# Substitutions in a minibinder against thioredoxin

The target was thioredoxin from Sporolactobacillus laevolacticus.

Target sequence: MKAIETTEQFQQLISSPKTIMVKFETNWCPDCKRLNMYIDDIIKDFDFEWYSNDRDQFPKLGEDYQVLGIPSLLAFKNGEKIAHLRADDQTPDDIRAYLNTIEA

Starting binder sequence: SLYYRDPMDPRFLRDALYDFARENGISVREAASERYFREFRDYVYKKAYELGLGEEVMRMSRRERNRALERFRREFEQ

Modelled complex:
């Protein structure tokens, strides 16, 4: 999963007419570590582009999109947030259910 | 020397609370309040990670971690 490197890159990515998924996380977050153990097996079954965002590196992005907990899985399309899941206490089945609700 | 391997040990949490309060310029009582619960919890996670206790924290469920931190916080208010 490719990491967001600049806020300018982020703004360009989310302007896409295709759905862009962004995982908001930190390296010290225990729930993020747990999610990362299985999320790759899940996302391979869906046709989304995925990026990771370090909330500590870009705190304004988390603030702008109301990321109140980590990890959080946000969907963007045409410059707008179209879906938002706080994933700190979700099962793999919950993640699949969420992704099934999102327009590709 | 494994006594320090519990990231929810009250002695560790007390030290973290005092450090958190000092770093944020707030009283220890305010730092232990519900208002700062999320920030204090994140601080504990960062400190545990820095001490090499990240795996121990991850093995606890979110509910278990929150319950332990809430218990500590309430006991401090008494």
């Amino acid at each position: 999963m490719k990491a967001i490197e600049t806020t300018e890159q982020f703004q360009q990515l989310i302007s896409s007419p295709k759905t862009i998924m962004v995982k908001f996380e930190t390296n010290w977050c225990p729930d993020c570590k747990r999610l990362n153990m299985y999320i790759d097996d899940i996302i391979k079954d869906f046709d989304f582009e995925w990026y990771s965002n370090d909330r500590d590196q870009f705190p304004k992005l988390g603030e702008d999109y109301q990321v109140l907990g980590i990890p959080s899985l946000l969907a963007f399309k045409n410059g707008e947030k179209i879906a938002h899941l706080r994933a700190d206490d979700q099962t793999p089945d919950d993640i699949r259910a969420y992704l099934n609700t999102i327009e590709a | 020397s494994l006594y320090y391997r519990d990231p929810m040990d009250p002695r560790f949490l007390r030290d973290a609370l005092y450090d958190f309060a000092r770093e944020n310029g707030i009283s220890v009582r305010e730092a232990a309040s519900e208002r700062y619960f999320r920030e204090f919890r994140d601080y504990v996670y960062k400190k545990a990670y820095e001490l090499g206790l990240g795996e121990e924290v991850m093995r606890m469920s979110r509910r278990e971690r929150n319950r332990a931190l809430e218990r500590f916080r309430r006991e401090f208010e008494q």

Every structure and binding outcome here is a computed prediction, not a measurement.

## 1. p.Tyr45Met

Under p.Tyr45Met, the interface was predicted to become weaker than in the starting design, which remained the baseline. Tyr45, in the binder's third helix, had rested against target Trp28 and Pro30. With methionine there, the binder could not be placed reliably on the target. A flat aromatic ring probably suited the tryptophan and proline rings better than a flexible chain did.

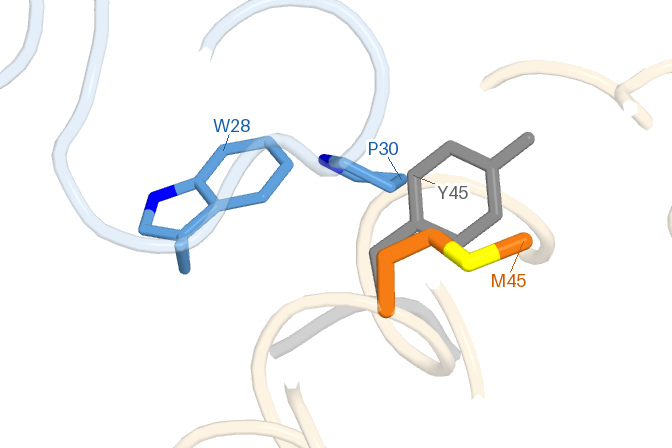
Close-up of p.Tyr45Met with target Trp28 and Pro30, showing the old side chain in gray, the new one in orange and the target's residues in blue. Throughout, dashed lines are the polar contacts of just the one model drawn; the text counts only contacts that most of the models share.

## 2. p.Asp42Leu + p.Arg62Leu + p.Arg65Ser

For the p.Asp42Leu + p.Arg62Leu + p.Arg65Ser variant, predicted binding strength shrank, and the baseline was kept. Binder Asp42 in helix 3 had touched target Trp28. In helix 5, binder Arg62 and Arg65 had formed salt bridges to target Asp88 and Asp31, respectively. The variant had no dependable binding pose. Removing both positive charges from this acidic patch was a plausible cause, although the leucine at position 42 could also have contributed.

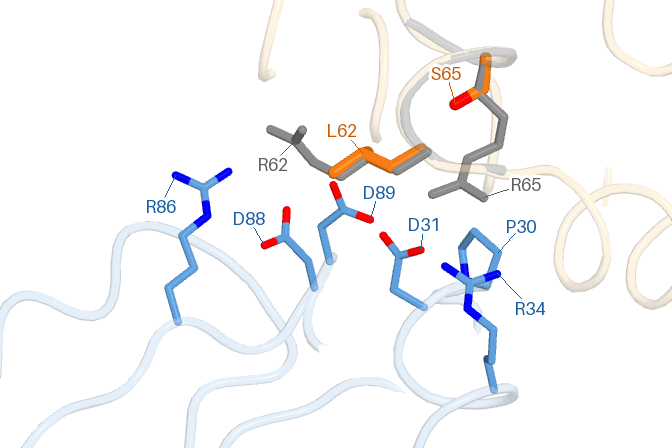
Close-up of p.Arg62Leu + p.Arg65Ser, with the variant laid onto the earlier design's pose beside target Pro30, Asp31, Arg34, Arg86, Asp88 and Asp89.

## 3. p.Arg41Asn + p.Arg65Asn

When introduced into the binder, p.Arg41Asn + p.Arg65Asn impaired predicted binding and was set aside. Binder Arg41 in helix 3 had sat near target Arg86, and binder Arg65 near target Arg34, so neutral asparagines might have eased repulsion. However, Arg65 had also supplied the salt bridge to target Asp31 and packing against Pro30. The variant's placement was uncertain, suggesting that any relief was outweighed by what was lost.

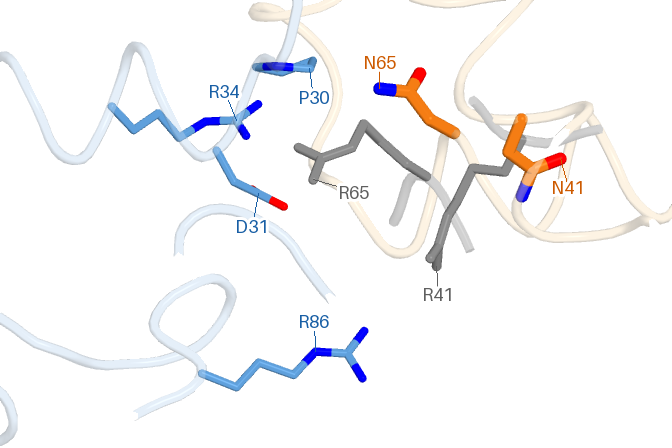
Close-up of p.Arg41Asn + p.Arg65Asn with target Pro30, Asp31, Arg34 and Arg86.

## 4. p.Glu30Asp + p.Asp42Trp + p.Met58Phe

The p.Glu30Asp + p.Asp42Trp + p.Met58Phe variant was rated as probably a far better binder and became the baseline. Binder position 30, in helix 2, had no stable contact before or after. Where binder Asp42 had touched only target Trp28, the tryptophan also reached Arg55, Leu68, Gly69 and Ile70, all in target loops. In helix 4, binder Phe58 kept the methionine's packing on target Lys33 and Met37 and its backbone hydrogen bond to Arg34, and added packing on Pro30 and Arg34.

Elsewhere, binder Arg38 gained packing on target Leu68, and salt bridges formed from binder Lys46 to target Asp56 and from binder Glu55 to target Lys33. Binder Tyr49 lost its contact with Lys33. The two aromatic side chains plausibly helped by covering more nonpolar surface, but no substitution could be credited individually.

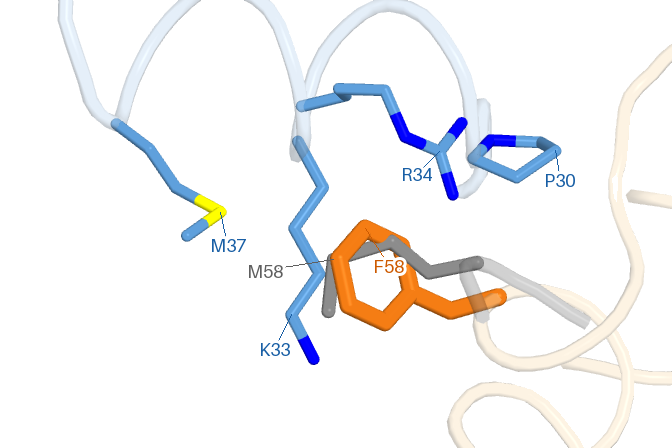
Close-up of p.Met58Phe with target Pro30, Lys33, Arg34 and Met37.

## 5. p.Trp42Met + p.Val57Trp

Much weaker binding was computed for p.Trp42Met + p.Val57Trp, so the baseline stood. Binder Trp42 had spanned the target loops around Trp28 and Ile70, while Val57 in helix 4 had packed against target Pro30. No trustworthy pose emerged. Methionine may have covered too little of the loop surface, tryptophan may have crowded the space beside Pro30, or both.

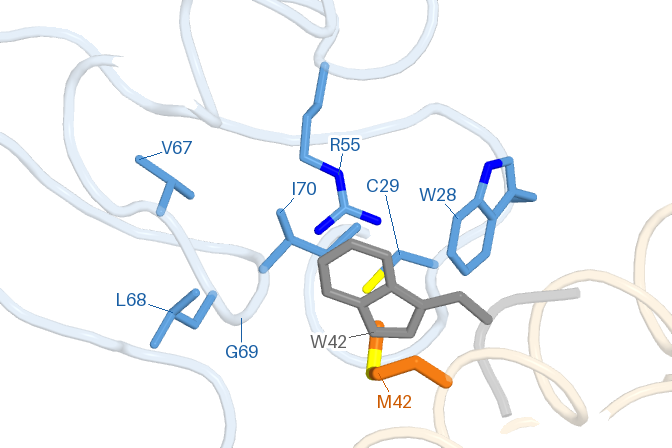
Close-up of p.Trp42Met with target Trp28, Cys29, Arg55, Val67, Leu68, Gly69 and Ile70.

## 6. p.Arg5Glu + p.Met8Leu + p.Gln78Arg

Under p.Arg5Glu + p.Met8Leu + p.Gln78Arg, the modelled interface became far weaker, and the variant was dropped. All three positions lay in loops near the binder's ends, and none had a lasting contact with the target in either form. The contacts did not explain the loss.

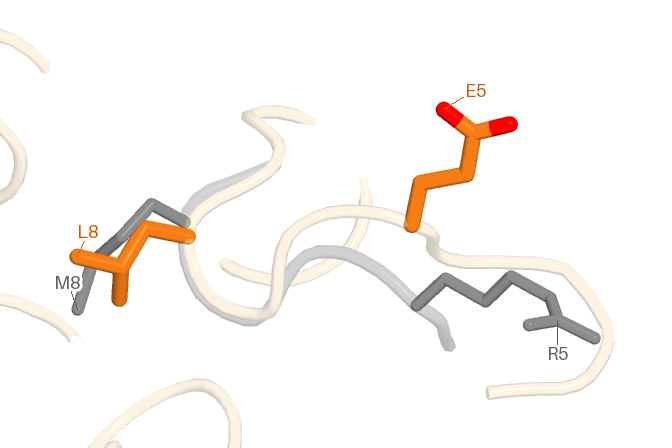
Close-up of p.Arg5Glu + p.Met8Leu, with no target residue near enough to be drawn.

## 7. p.Asn66His + p.Glu70Arg

For the p.Asn66His + p.Glu70Arg variant, predicted binding strength grew, making it the new baseline. Both positions belonged to binder helix 5, and neither engaged the target consistently before or after. An indirect effect on the helix carrying Arg62 and Arg65 was conceivable, but the contacts offered no explanation.

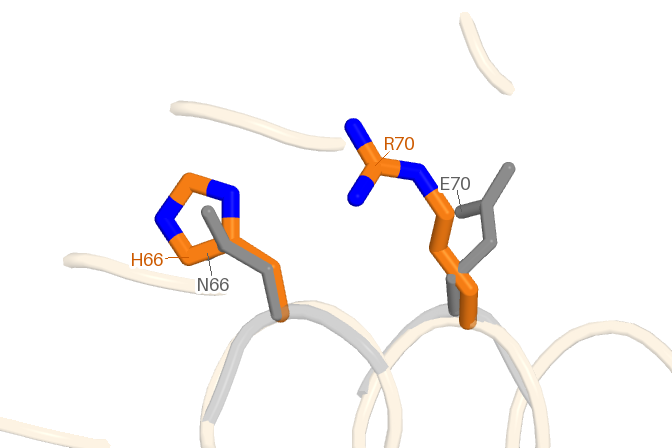
Close-up of p.Asn66His + p.Glu70Arg, with no target residue within drawing range.

## 8. p.Tyr45Arg

Introducing p.Tyr45Arg severely impaired predicted binding, and the tyrosine was retained. As with methionine, replacing the binder ring that lay against target Trp28 and Pro30 left the pose unresolved. A nonpolar chain and a charged chain had now each fallen short as single substitutions, which suggested that the shape of the ring mattered here.

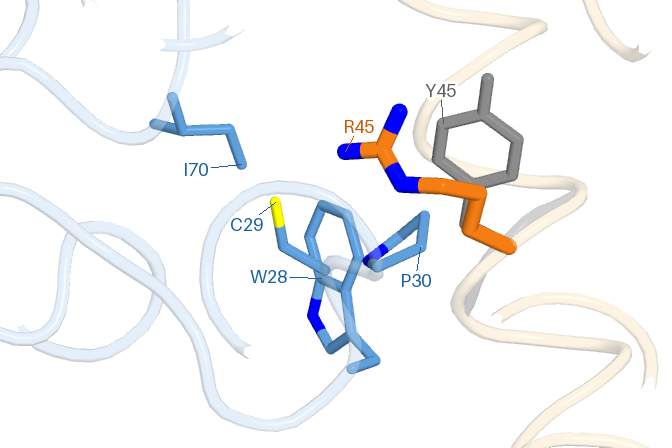
Close-up of p.Tyr45Arg, with the variant laid onto the earlier design's pose beside target Trp28, Cys29, Pro30 and Ile70.

## 9. p.Arg38Ala + p.Phe58Leu + p.Arg65Asn

The p.Arg38Ala + p.Phe58Leu + p.Arg65Asn variant was judged likely to be a much worse binder and was not carried forward. Binder Arg38 in helix 3 had leaned on target Leu68, Phe58 had covered the target helix from Pro30 to Met37, and Arg65 had paired with target Asp31. Each replacement was smaller, and the complex could not be modelled with confidence. Lost packing and a lost charge pair could both have contributed.

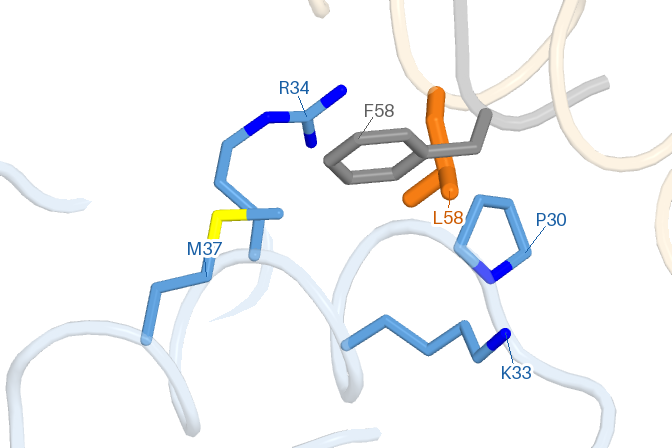
Close-up of p.Phe58Leu with target Pro30, Lys33, Arg34 and Met37.

## 10. p.Val57Ser

The calculation for p.Val57Ser gave far weaker binding, leaving the baseline unchanged. Binder Val57 had packed on target Pro30, whereas the smaller, polar serine made no persistent contact. Neighboring binder Phe58 also lost its packing on target Arg34 and Met37. This single substitution suggested that valine both covered the proline and helped seat the adjacent aromatic ring.

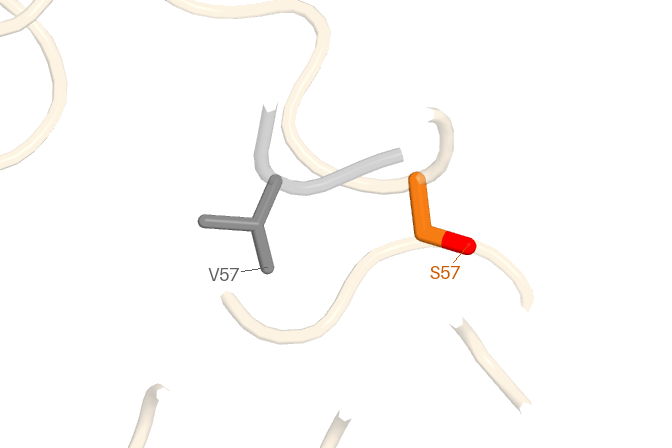
Close-up of p.Val57Ser, with the old binder laid onto the new pose and no target residue close enough to be drawn.

## 11. p.Trp42His + p.Tyr49Arg + p.Phe58Met

Under p.Trp42His + p.Tyr49Arg + p.Phe58Met, the interface was expected to become much weaker, and the baseline held. Binder Trp42 and Phe58 had covered the target's loops and helix, respectively, while Tyr49 in helix 3 had packed against target Asn27 and Trp28. The variant found no reliable placement. Exchanging three large aromatic side chains for smaller or more flexible ones probably removed too much close-fitting surface, though their shares could not be separated.

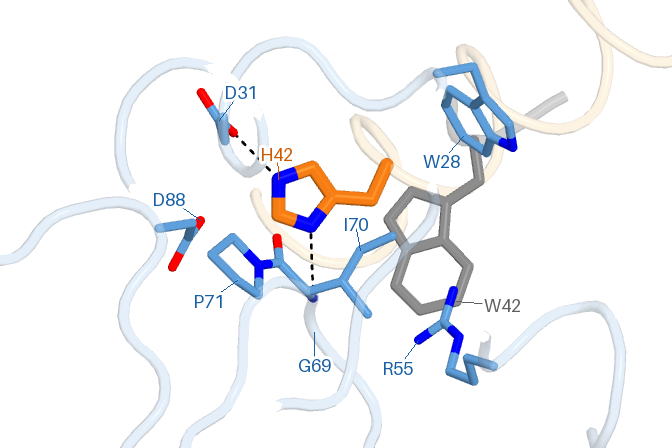
Close-up of p.Trp42His with target Trp28, Asp31, Arg55, Gly69, Ile70, Pro71 and Asp88.

## 12. p.Trp42Asp + p.Glu55Asp + p.Arg62Ser

For the p.Trp42Asp + p.Glu55Asp + p.Arg62Ser variant, computed binding strength fell sharply, and it was discarded. Binder Asp42 still touched target Trp28 and formed a salt bridge with Arg55, but lost the tryptophan's packing on Arg55, Leu68, Gly69 and Ile70. In helix 4, the shorter binder Asp55 no longer paired with target Lys33. Binder Ser62 only grazed target Asp31 and Asp88, where arginine had bridged to Asp88 and Asp89. The new charge pair apparently could not make up for these combined losses.

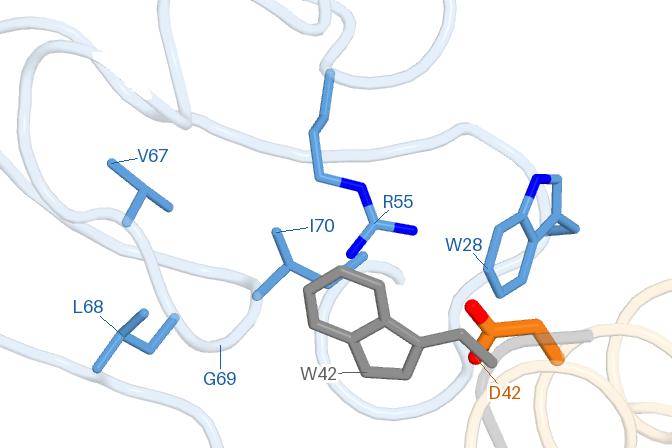
Close-up of p.Trp42Asp with target Trp28, Arg55, Val67, Leu68, Gly69 and Ile70.

## 13. p.Lys46Arg + p.Phe58Met + p.Arg62Leu

Placed in the binder, p.Lys46Arg + p.Phe58Met + p.Arg62Leu greatly reduced predicted binding and was not adopted. In helix 3, binder Arg46 kept the lysine's packing on target Trp28 but lost its salt bridge to Asp56, despite carrying the same charge. Binder Met58 retained most of the phenylalanine's contacts, though not target Met37. Binder Leu62 touched target Asp89 but could not pair with the aspartates. The lost salt bridges were a plausible cause, possibly alongside a poorer fit at position 58.

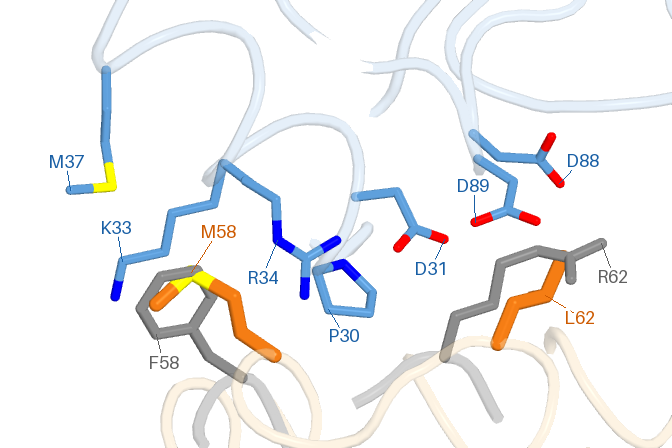
Close-up of p.Phe58Met + p.Arg62Leu with target Pro30, Asp31, Lys33, Arg34, Met37, Asp88 and Asp89.

## 14. p.Arg38His + p.Arg41Thr + p.Arg62Lys

The p.Arg38His + p.Arg41Thr + p.Arg62Lys variant was predicted to be a far worse binder, so all three arginines stayed. Binder His38 no longer reached target Leu68, and binder Trp42 lost that contact too. Binder Thr41 removed a like-charge encounter with target Arg86 but made no regular contact of its own. Binder Lys62 bridged to target Asp31 and Asp88, giving up the bridge to Asp89 and the packing on Asp88 and Asp89. Keeping a positive charge there was not enough in this combination, perhaps because packing was lost at both sites.

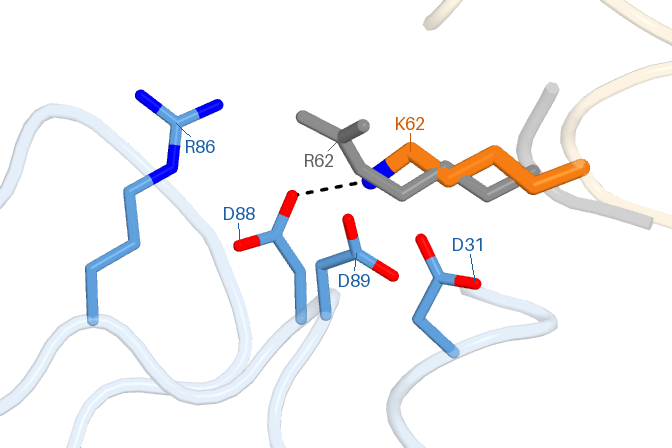
Close-up of p.Arg62Lys with target Asp31, Arg86, Asp88 and Asp89.

## 15. p.Met60Tyr

Tighter binding was computed for p.Met60Tyr, and this variant became the baseline. Position 60 lay in the binder loop between helices 4 and 5, and both methionine and tyrosine only brushed target Arg34. The gain belonged to this one substitution, but its contacts did not account for it. The ring may have steadied the loop.

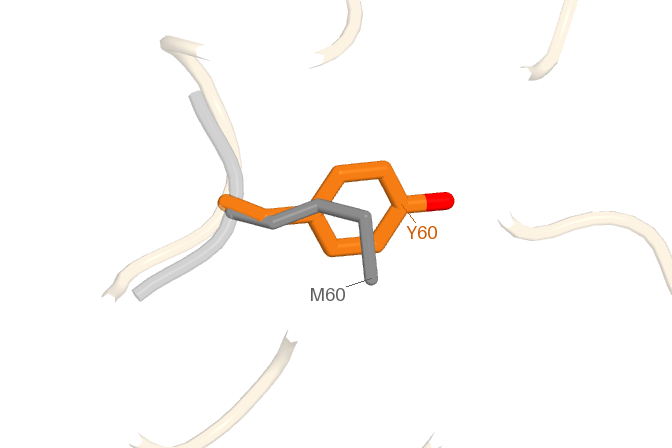
Close-up of p.Met60Tyr, with no target residue near enough to be shown.

## 16. p.Lys46Gln + p.Phe58Asp

Under p.Lys46Gln + p.Phe58Asp, the predicted interface became far weaker, and the baseline was retained. Binder Lys46 had packed on target Trp28 and paired with Asp56, a salt bridge that neutral glutamine could not form. In this baseline, binder Phe58 packed on target Pro30, Lys33 and Arg34. Although aspartate might have attracted those basic residues, no convincing pose resulted. That part of the target probably needed packing against the proline and the nonpolar stems of lysine and arginine more than an opposite charge.

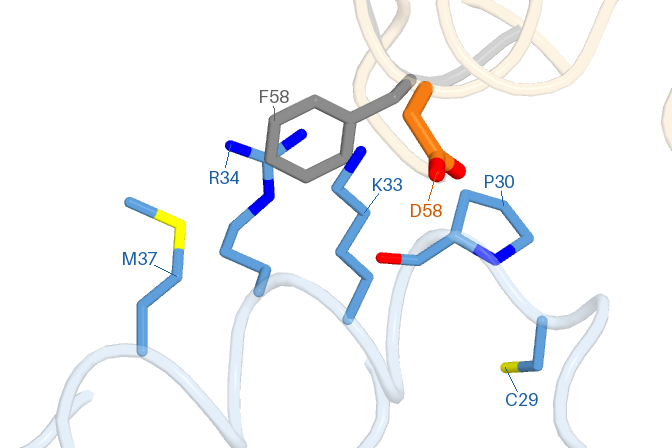
Close-up of p.Phe58Asp, with the variant laid onto the earlier design's pose beside target Cys29, Pro30, Lys33, Arg34 and Met37.

## 17. p.Phe58Ile + p.Arg65Lys

For the p.Phe58Ile + p.Arg65Lys variant, expected binding strength dropped steeply, and neither substitution was kept. Binder Phe58 and Arg65 had both packed on target Pro30, with Arg65 also bridging to Asp31. Isoleucine preserved nonpolar character and lysine preserved charge, yet the pose became uncertain. The flat shape of the phenyl ring, of arginine's guanidinium group, or of both may have mattered.

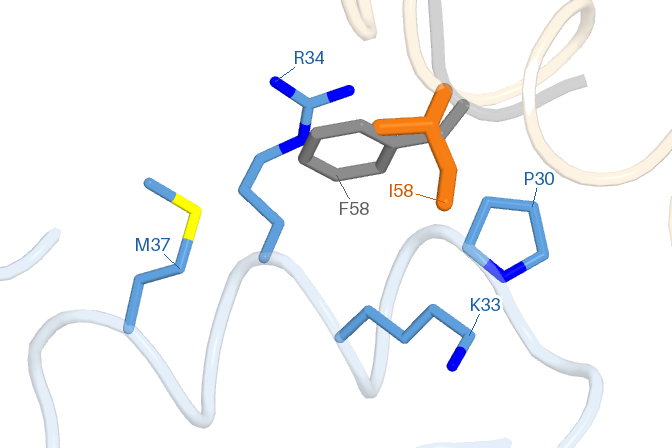
Close-up of p.Phe58Ile with target Pro30, Lys33, Arg34 and Met37.

## The resulting design

The best design was variant 15, carrying p.Glu30Asp + p.Asp42Trp + p.Met58Phe + p.Met60Tyr + p.Asn66His + p.Glu70Arg. It had a confidently modelled interface and was predicted to bind far better than the starting design.

Final binder sequence: SLYYRDPMDPRFLRDALYDFARENGISVRDAASERYFREFRWYVYKKAYELGLGEEVFRYSRRERHRALRRFRREFEQ

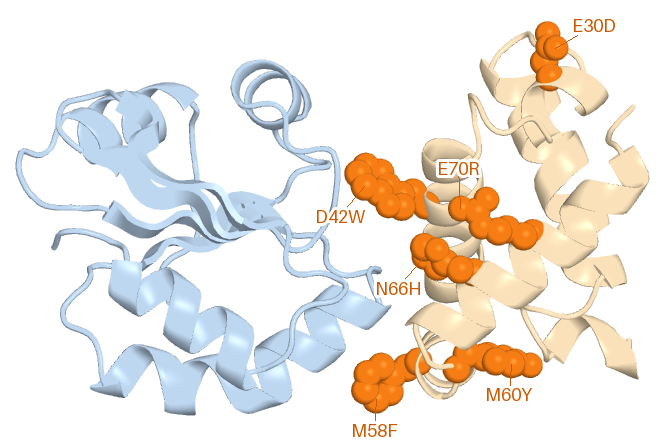
The whole final complex, with the target in pale blue, the binder in pale orange and the side chains that differ from the start as orange spheres.

## What the predictions favored for this target

The predictions favored close, largely aromatic packing around target Trp28 and Pro30. Binder Trp42 spanned Trp28 and the neighboring loops, Tyr45 lay against Trp28 and Pro30, and Tyr49 covered Asn27 and Trp28. A compact nonpolar Val57 and an aromatic Phe58 fitted against the target helix at Pro30. Single substitutions supported Tyr45 and Val57 most directly, while evidence for the others came from combinations.

Around this core, the favored designs placed long charged side chains opposite complementary target residues: binder Lys46 with Asp56, Glu55 with Lys33, Arg62 with Asp88, and Arg65 with Asp31. Binder Arg38 added packing on target Leu68. Binder Tyr60 and the His66 and Arg70 pair also improved the prediction, for reasons the contacts did not reveal.

The predictions argued against replacing the core aromatics, making binder position 57 small and polar, or giving up the interface arginines to escape nearby like charges. Substitutions that preserved charge or nonpolar character could not be assumed harmless, and neither could those away from the interface.